Client: The target is an ABM domain-containing protein: MYTRNVRIKLRANSAPEFSRILAEEIIPLLRKQVGFQDEITLVAAKRNEAIAISFWDNQVNADAYNHVAYLDVLRALSKVVESMPIVETFELVDSTFHEIAASAA

The starting minibinder is: SLNLSPEEYEEYIEVIAKHFELYLKQNFKKKLSKKELKKAFEKFIKENGLEQYFDPELQEVFVEEAEESQKKKGLNYKSKDFVKAYKKYAKKKQ

The two are predicted to dock like this:
């Protein structure tokens, strides 16, 4: 399993709007992508930071998402970000979440 | 191949220009050579899956605009200047 870790610097007071965009625009888009498994999104509202972690069955599908749909995610985020989101990718080694951990063994 | 109307394509270019402005401001605290700007742009489009929106000529348009912005405005890049450069390029291409 493969992850895309996106670090996001939010504009001041934008965490509520970010959460709305995530729920209404980004998550529905992700659920349509081939190989998408799950997303965990973390917000540090007082620091205006977020980390979005998407889980993909393999690297090929995560890379396809990067080319097919990620620009639409950047478009949705454009009004709430203060800087360019930083994407890093990882191979999932282990997880204690029930559904994710079942594929890592 | 992209299946976008000219208006849809321009909208995506506007989004890309906005994020390239942010990328340059975030990652570079000093002026870059044209060669360094080209590498920065290539990295930006590769990391974000944007290669399909840029032929080599349009890539050069963005790189040249970034270089010109450094001469006129220092590190105060503006996405609207990239969009203006794109529109000039698009008009030549018909």
């Amino acid at each position: 399993m493969y992850t895309r870790n996106v670090r996001i610097k939010l504009r001041a007071n934008s965490a509520p709007e970010f959460s709305r965009i995530l729920a209404e625009e980004i998550i529905p888009l992700l659920r349509k992508q081939v190989g998408f498994q799950d997303e965990i999104t973390l917000v540090a509202a007082k620091r205006n930071e977020a980390i979005a972690i998407s889980f993909w069955d393999n690297q090929v599908n995560a890379d396809a998402y990067n080319h097919v749909a990620y620009l639409d995610v950047l478009r949705a985020l454009s009004k709430v970000v203060e800087s360019m989101p930083i994407v890093e990718t990882f191979e999932l080694v282990d997880s204690t979440f029930h559904e994710i951990a079942a594929s890592a063994a | 191949s992209l299946n976008l109307s000219p208006e849809e394509y321009e909208e995506y270019i506007e989004v890309i220009a906005k994020h390239f402005e942010l990328y340059l401001k975030q990652n570079f605290k000093k002026k870059l050579s044209k060669k360094e700007l080209k590498k920065a742009f290539e990295k930006f489009i590769k990391e974000n899956g944007l290669e399909q929106y840029f032929d080599p000529e349009l890539q050069e348009v963005f790189v040249e605009e970034a270089e010109e912005s450094q001469k006129k405005k220092g590190l105060n890049y503006k996405s609207k200047d990239f969009v203006k450069a794109y529109k000039k390029y698009a008009k030549k291409k018909q």

Consultant: Every structure and binding outcome here is predicted, not measured.

Client: Do the binder edits V15T and H19Y improve the fit with the target?

Consultant: Yes, predicted binding improves. Both sit in the binder's first helix. T15 keeps valine's contacts with target L74 and R75. Y19 retains histidine's packing against target L74, S78 and M84, adds V81, S83 and P85, and hydrogen-bonds to the L74 backbone. The longer, hydroxyl-tipped side chain plausibly helps, though neither edit is tested alone. This variant becomes the incumbent, the design to beat.

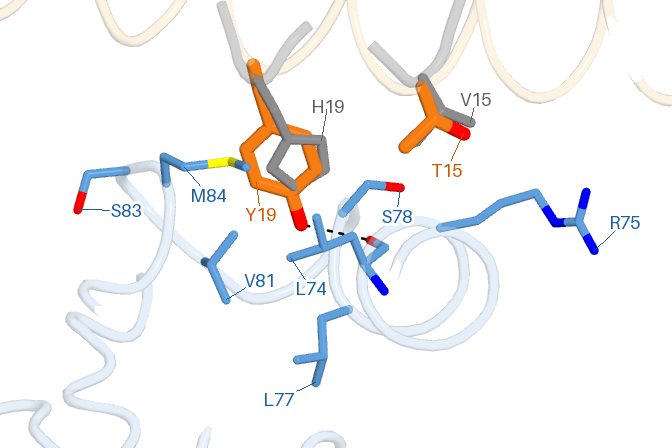
V15T and H19Y near target L74, R75, S78, V81 and M84, with old side chains gray, new ones orange and target residues blue. Throughout, dashed lines are the polar contacts of just the one model drawn; only those that persist from model to model count as bonds in the text.

Client: Can you tell me whether E11R improves or worsens binding?

Consultant: Neither; the prediction looks neutral. In the first helix, E11 forms a salt bridge with target R75. Arginine still rests against R75 but puts two positive charges together. The bridge seems dispensable, and the incumbent stays.

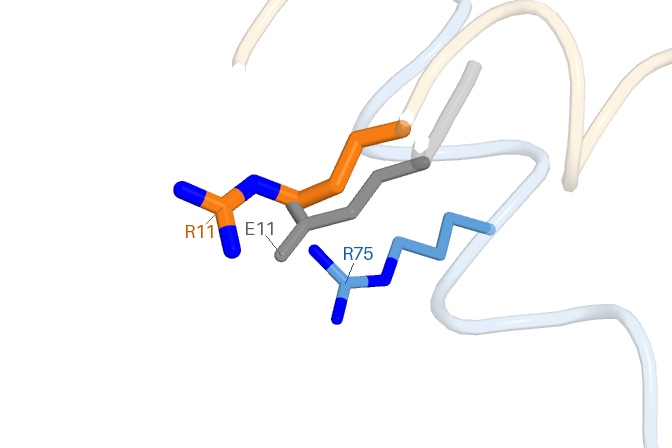
E11R beside target R75.

Client: Would you keep the variant with Y12M and Y19I or drop it?

Consultant: Drop it; predicted binding suffers badly. Binder Y12 touches target L71 and hydrogen-bonds to D72, while Y19 covers the target patch around L74 and M84. Both rings and hydroxyls disappear, which may be the cause, but the variant can't be placed reliably on the target.

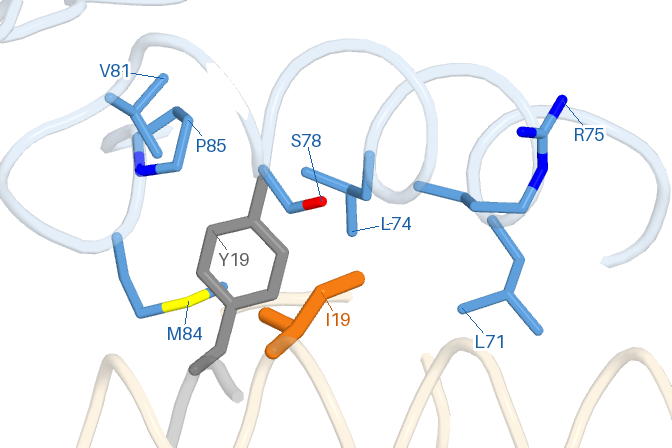
Y19I with target L74, S78, V81, M84 and P85.

Client: Does Y19W improve complementarity at the interface?

Consultant: No, modelled binding is far worse, with no dependable bound arrangement. Tryptophan is aromatic too, but may be too broad for this site, and it lacks tyrosine's hydroxyl for bonding to the target's L74 backbone.

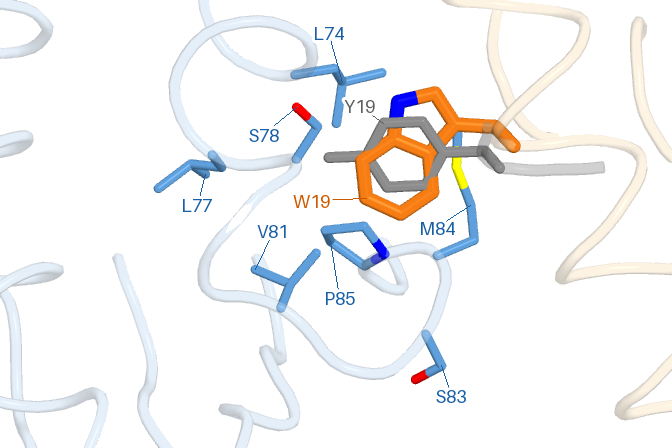
Y19W with target L74, S78, V81 and M84.

Client: Does F54V help or hurt binding?

Consultant: It helps in the prediction, and joins the incumbent. Neither residue at this binder loop position makes lasting contact with the target, so the contacts don't explain the gain.

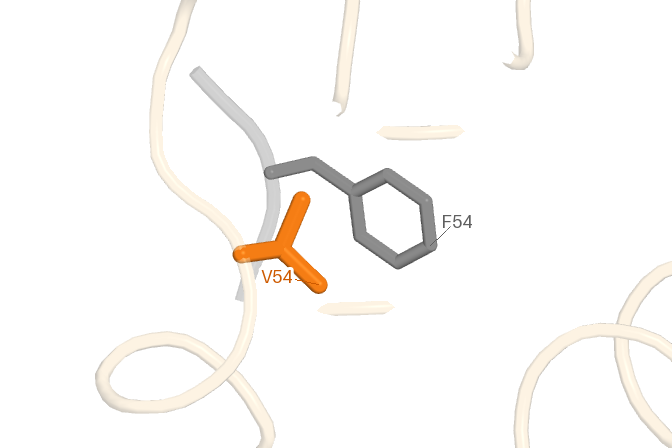
F54V, with no target residue close enough to draw.

Client: Would you keep N48L with E51D?

Consultant: Drop them; expected binding falls sharply. Binder position 48, in the second helix, still meets target M84, and loop position 51 still only grazes target H67. The losses lie elsewhere: binder Y12 lets go of target D72, and binder I16 of target L71. One or both edits may disturb how the first helix sits.

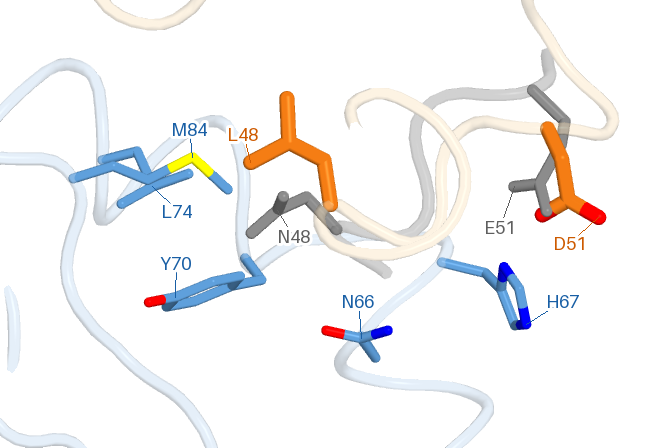
N48L and E51D with target N66, H67, Y70, L74 and M84.

Client: Does Y12F give a better fit?

Consultant: No, predicted binding worsens greatly. The ring still meets target L71, but without the hydroxyl, its hydrogen bond and packing with D72 vanish. The binder shifts, taking its T15 and I16 off target L71 and bringing its E11 near the similarly charged D72. That hydroxyl probably helps hold the helix in position.

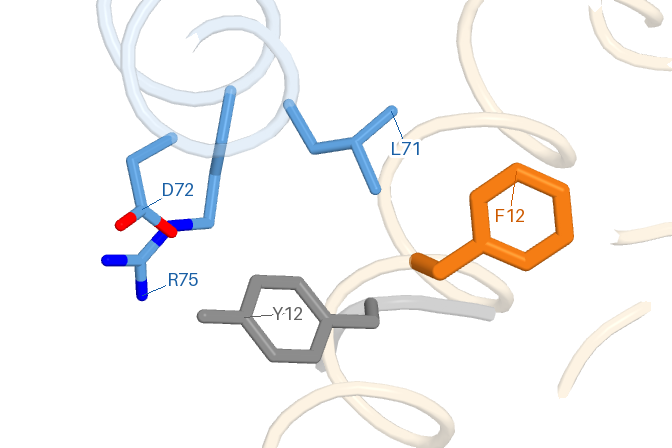
Y12F with target L71, D72 and R75.

Client: Can you tell me whether K18F with L50M improves or worsens binding?

Consultant: The pair improves computed binding, and both enter the incumbent. In the first helix, K18 only brushes target S78, whereas F18 lies against S78 and V81. In the binder's loop, M50 meets target L71 as leucine does. The added nonpolar contact is a plausible reason, but the edits' contributions can't be separated.

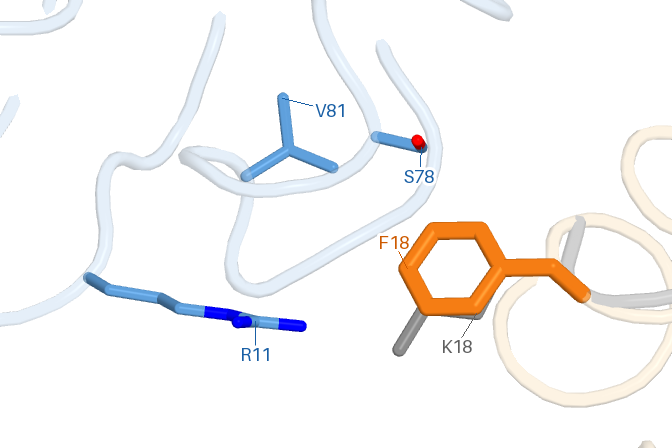
K18F with target R11, S78 and V81.

Client: Would you keep or drop Y12E with Q26W?

Consultant: Drop them; predicted binding is much weaker. Binder E12 gains a salt bridge to target R75, but replaces the hydrogen bond to D72 with likely charge repulsion. Further along that helix, Q26 hydrogen-bonds to target S83 and the M84 backbone, while W26 merely leans on S83. Binder L22 also loses M84. Either edit could be costly.

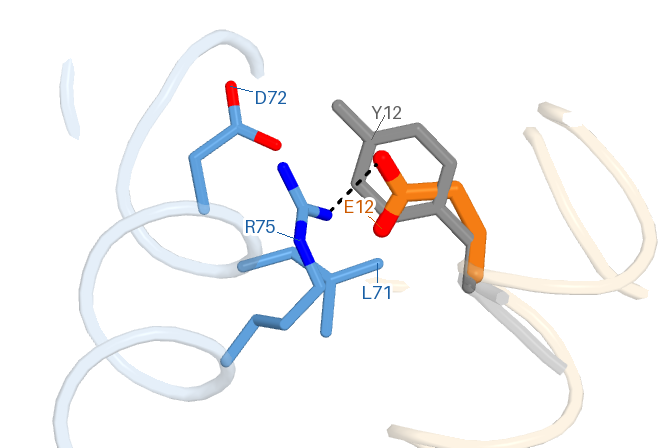
Y12E with target L71, D72 and R75.

Client: Do E11D and L22F improve complementarity?

Consultant: No, modelled binding is essentially unchanged, so the incumbent stands. The shorter acid still pairs with target R75, and F22, in the first helix, covers target E82, S83 and M84 just as leucine does. Both substitutes appear to do the same jobs.

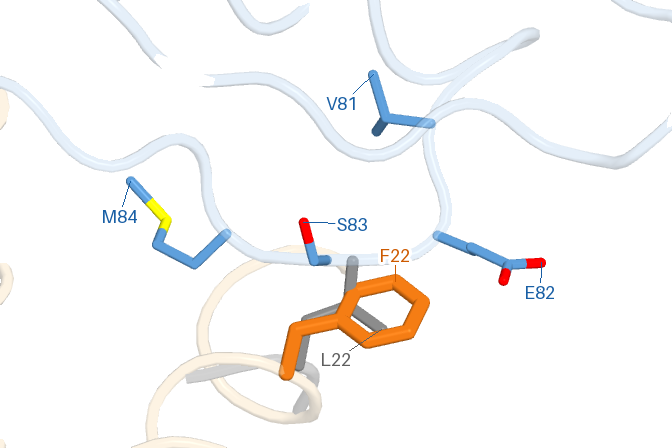
L22F with target V81, E82, S83 and M84.

Client: Is binding better or worse with T15Y and G49Q?

Consultant: Far worse, by prediction. Binder T15 nestles against target L71 and R75, and the loop's G49 skims target N66, H67 and L71. Larger side chains may crowd either spot, but the variant has no trustworthy placement to confirm that.

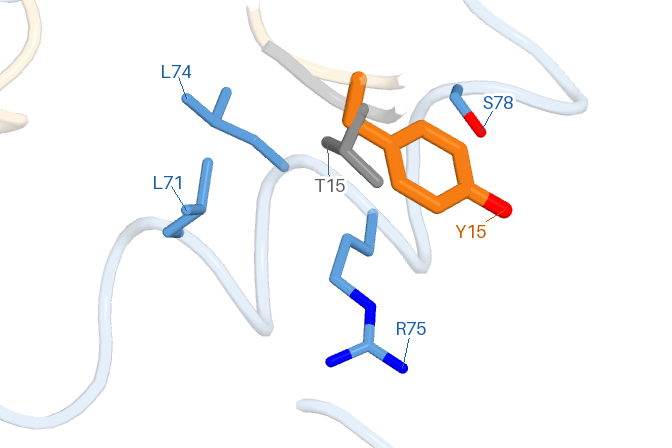
T15Y with target L71, L74, R75 and S78.

Client: Would you keep the variant with I13A and K87R?

Consultant: Either way; predicted binding hardly shifts, and the incumbent stays. These positions, in the binder's first and fourth helices, have no sustained target contact before or after, which fits a neutral result.

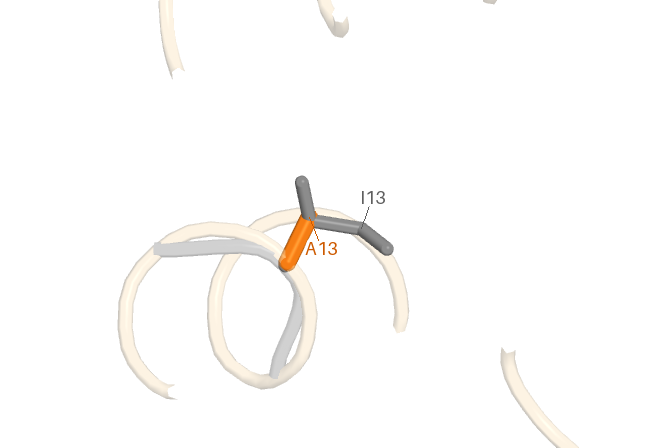
I13A, with no target residue near enough to show.

Client: Do Q26V and F44Y improve the interface?

Consultant: No, computed binding drops steeply. Valine can't make glutamine's side-chain hydrogen bonds and scarcely reaches target S83. In the binder's second helix, F44 presses on target M84, but Y44 only grazes it. Binder L22 also loses M84, and binder Y12 loses target R75. Together, the edits seem to loosen the cluster around M84.

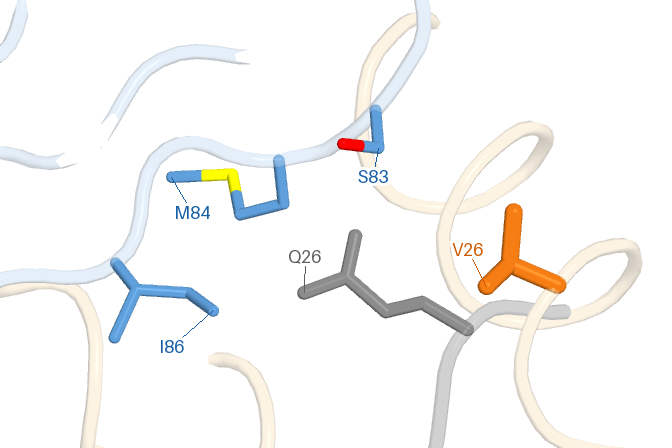
Q26V with target S83, M84 and I86.

Client: Do L22Q and Y23M strengthen or weaken binding?

Consultant: They weaken it in the prediction. Of leucine's target partners E82, S83 and M84, polar Q22 keeps only S83. Its helix neighbour M23 loses tyrosine's contact with M84, and binder Q26 loses its bond to that residue's backbone. Thinner coverage of M84 is again a likely cause.

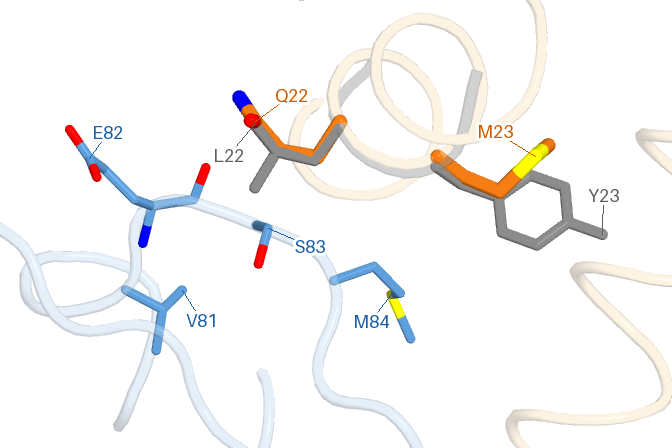
L22Q and Y23M with target V81, E82, S83 and M84.

Client: Would you keep G49V or drop it?

Consultant: Drop it; expected binding suffers heavily. Valine packs against target N66 and H67, which glycine only skims, yet binder L22 and F44 both come away from target M84. A branched side chain may wedge the surfaces apart or strain a loop shape that glycine allows.

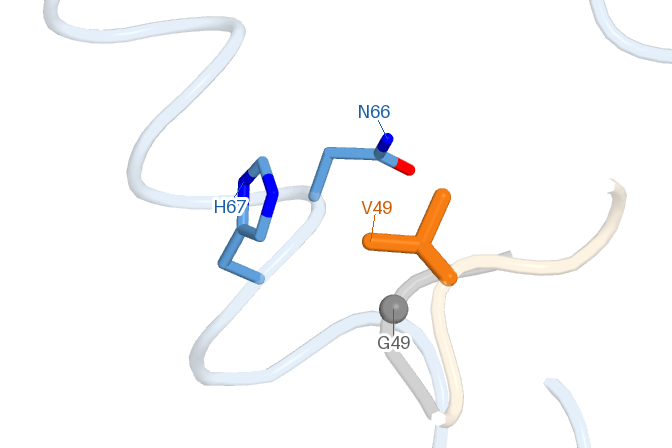
G49V with target N66 and H67.

Client: Does Y12E with L22S improve complementarity?

Consultant: No, predicted binding is far worse. Binder E12 again pairs with target R75 but sits near negatively charged D72. Small S22 touches target S83 and hydrogen-bonds to the M84 backbone, giving up leucine's packing on E82 and M84. Binder F18 also loses target V81. The new polar contacts apparently can't offset the losses.

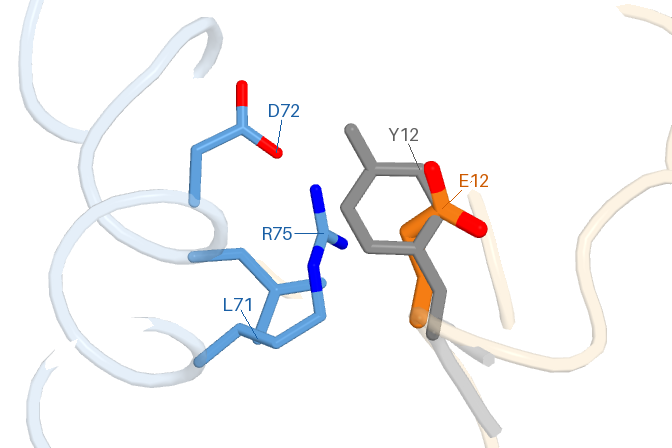
Y12E beside target L71, D72 and R75.

Client: Which design is best overall?

Consultant: The incumbent carrying V15T, K18F, H19Y, L50M and F54V, predicted to bind far better than the start: SLNLSPEEYEEYIETIAFYFELYLKQNFKKKLSKKELKKAFEKFIKENGMEQYVDPELQEVFVEEAEESQKKKGLNYKSKDFVKAYKKYAKKKQ

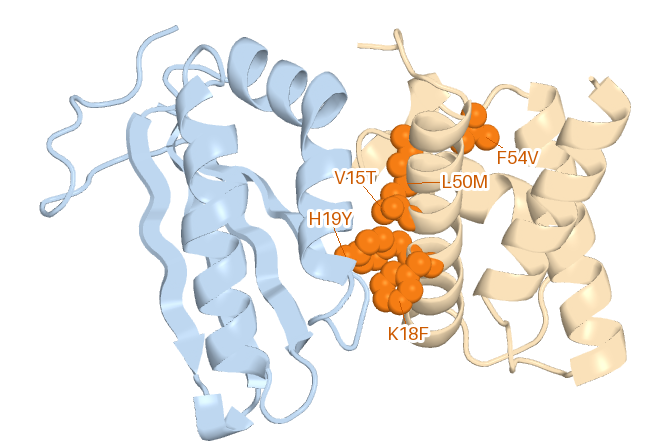
The whole final complex, with the target pale blue, the binder pale orange and side chains that differ from the start as orange spheres.

Client: What does this target want from a binder?

Consultant: The predictions favor a helix with two tyrosines that combine packing with hydrogen bonding. Binder Y12 lies on target L71 and R75 and bonds to D72. Binder Y19 reaches target V81, M84 and P85 and bonds to the backbone of L74 and S78. Even the aromatic substitutes Y12F and Y19W fare poorly.

They also favor surrounding target M84 with binder Y23, F44, a hydrogen-bonding Q26 and a hydrophobic leucine or phenylalanine at 22, though that evidence comes largely from paired edits. Binder T15 and M50 on target L71, and binder F18 on target S78 and V81, likewise belong to favorable pairs. Binder V54 helps without steady contact, and positions 11, 13 and 87 tolerate the changes tried.

The predictions argue for keeping glycine at binder position 49 and, less certainly, against bulk at 15, an acid at 12, or N48L with E51D. Above all, avoid gaining a local contact at the expense of the hydrogen bond to target D72 or the packing around L71 and M84.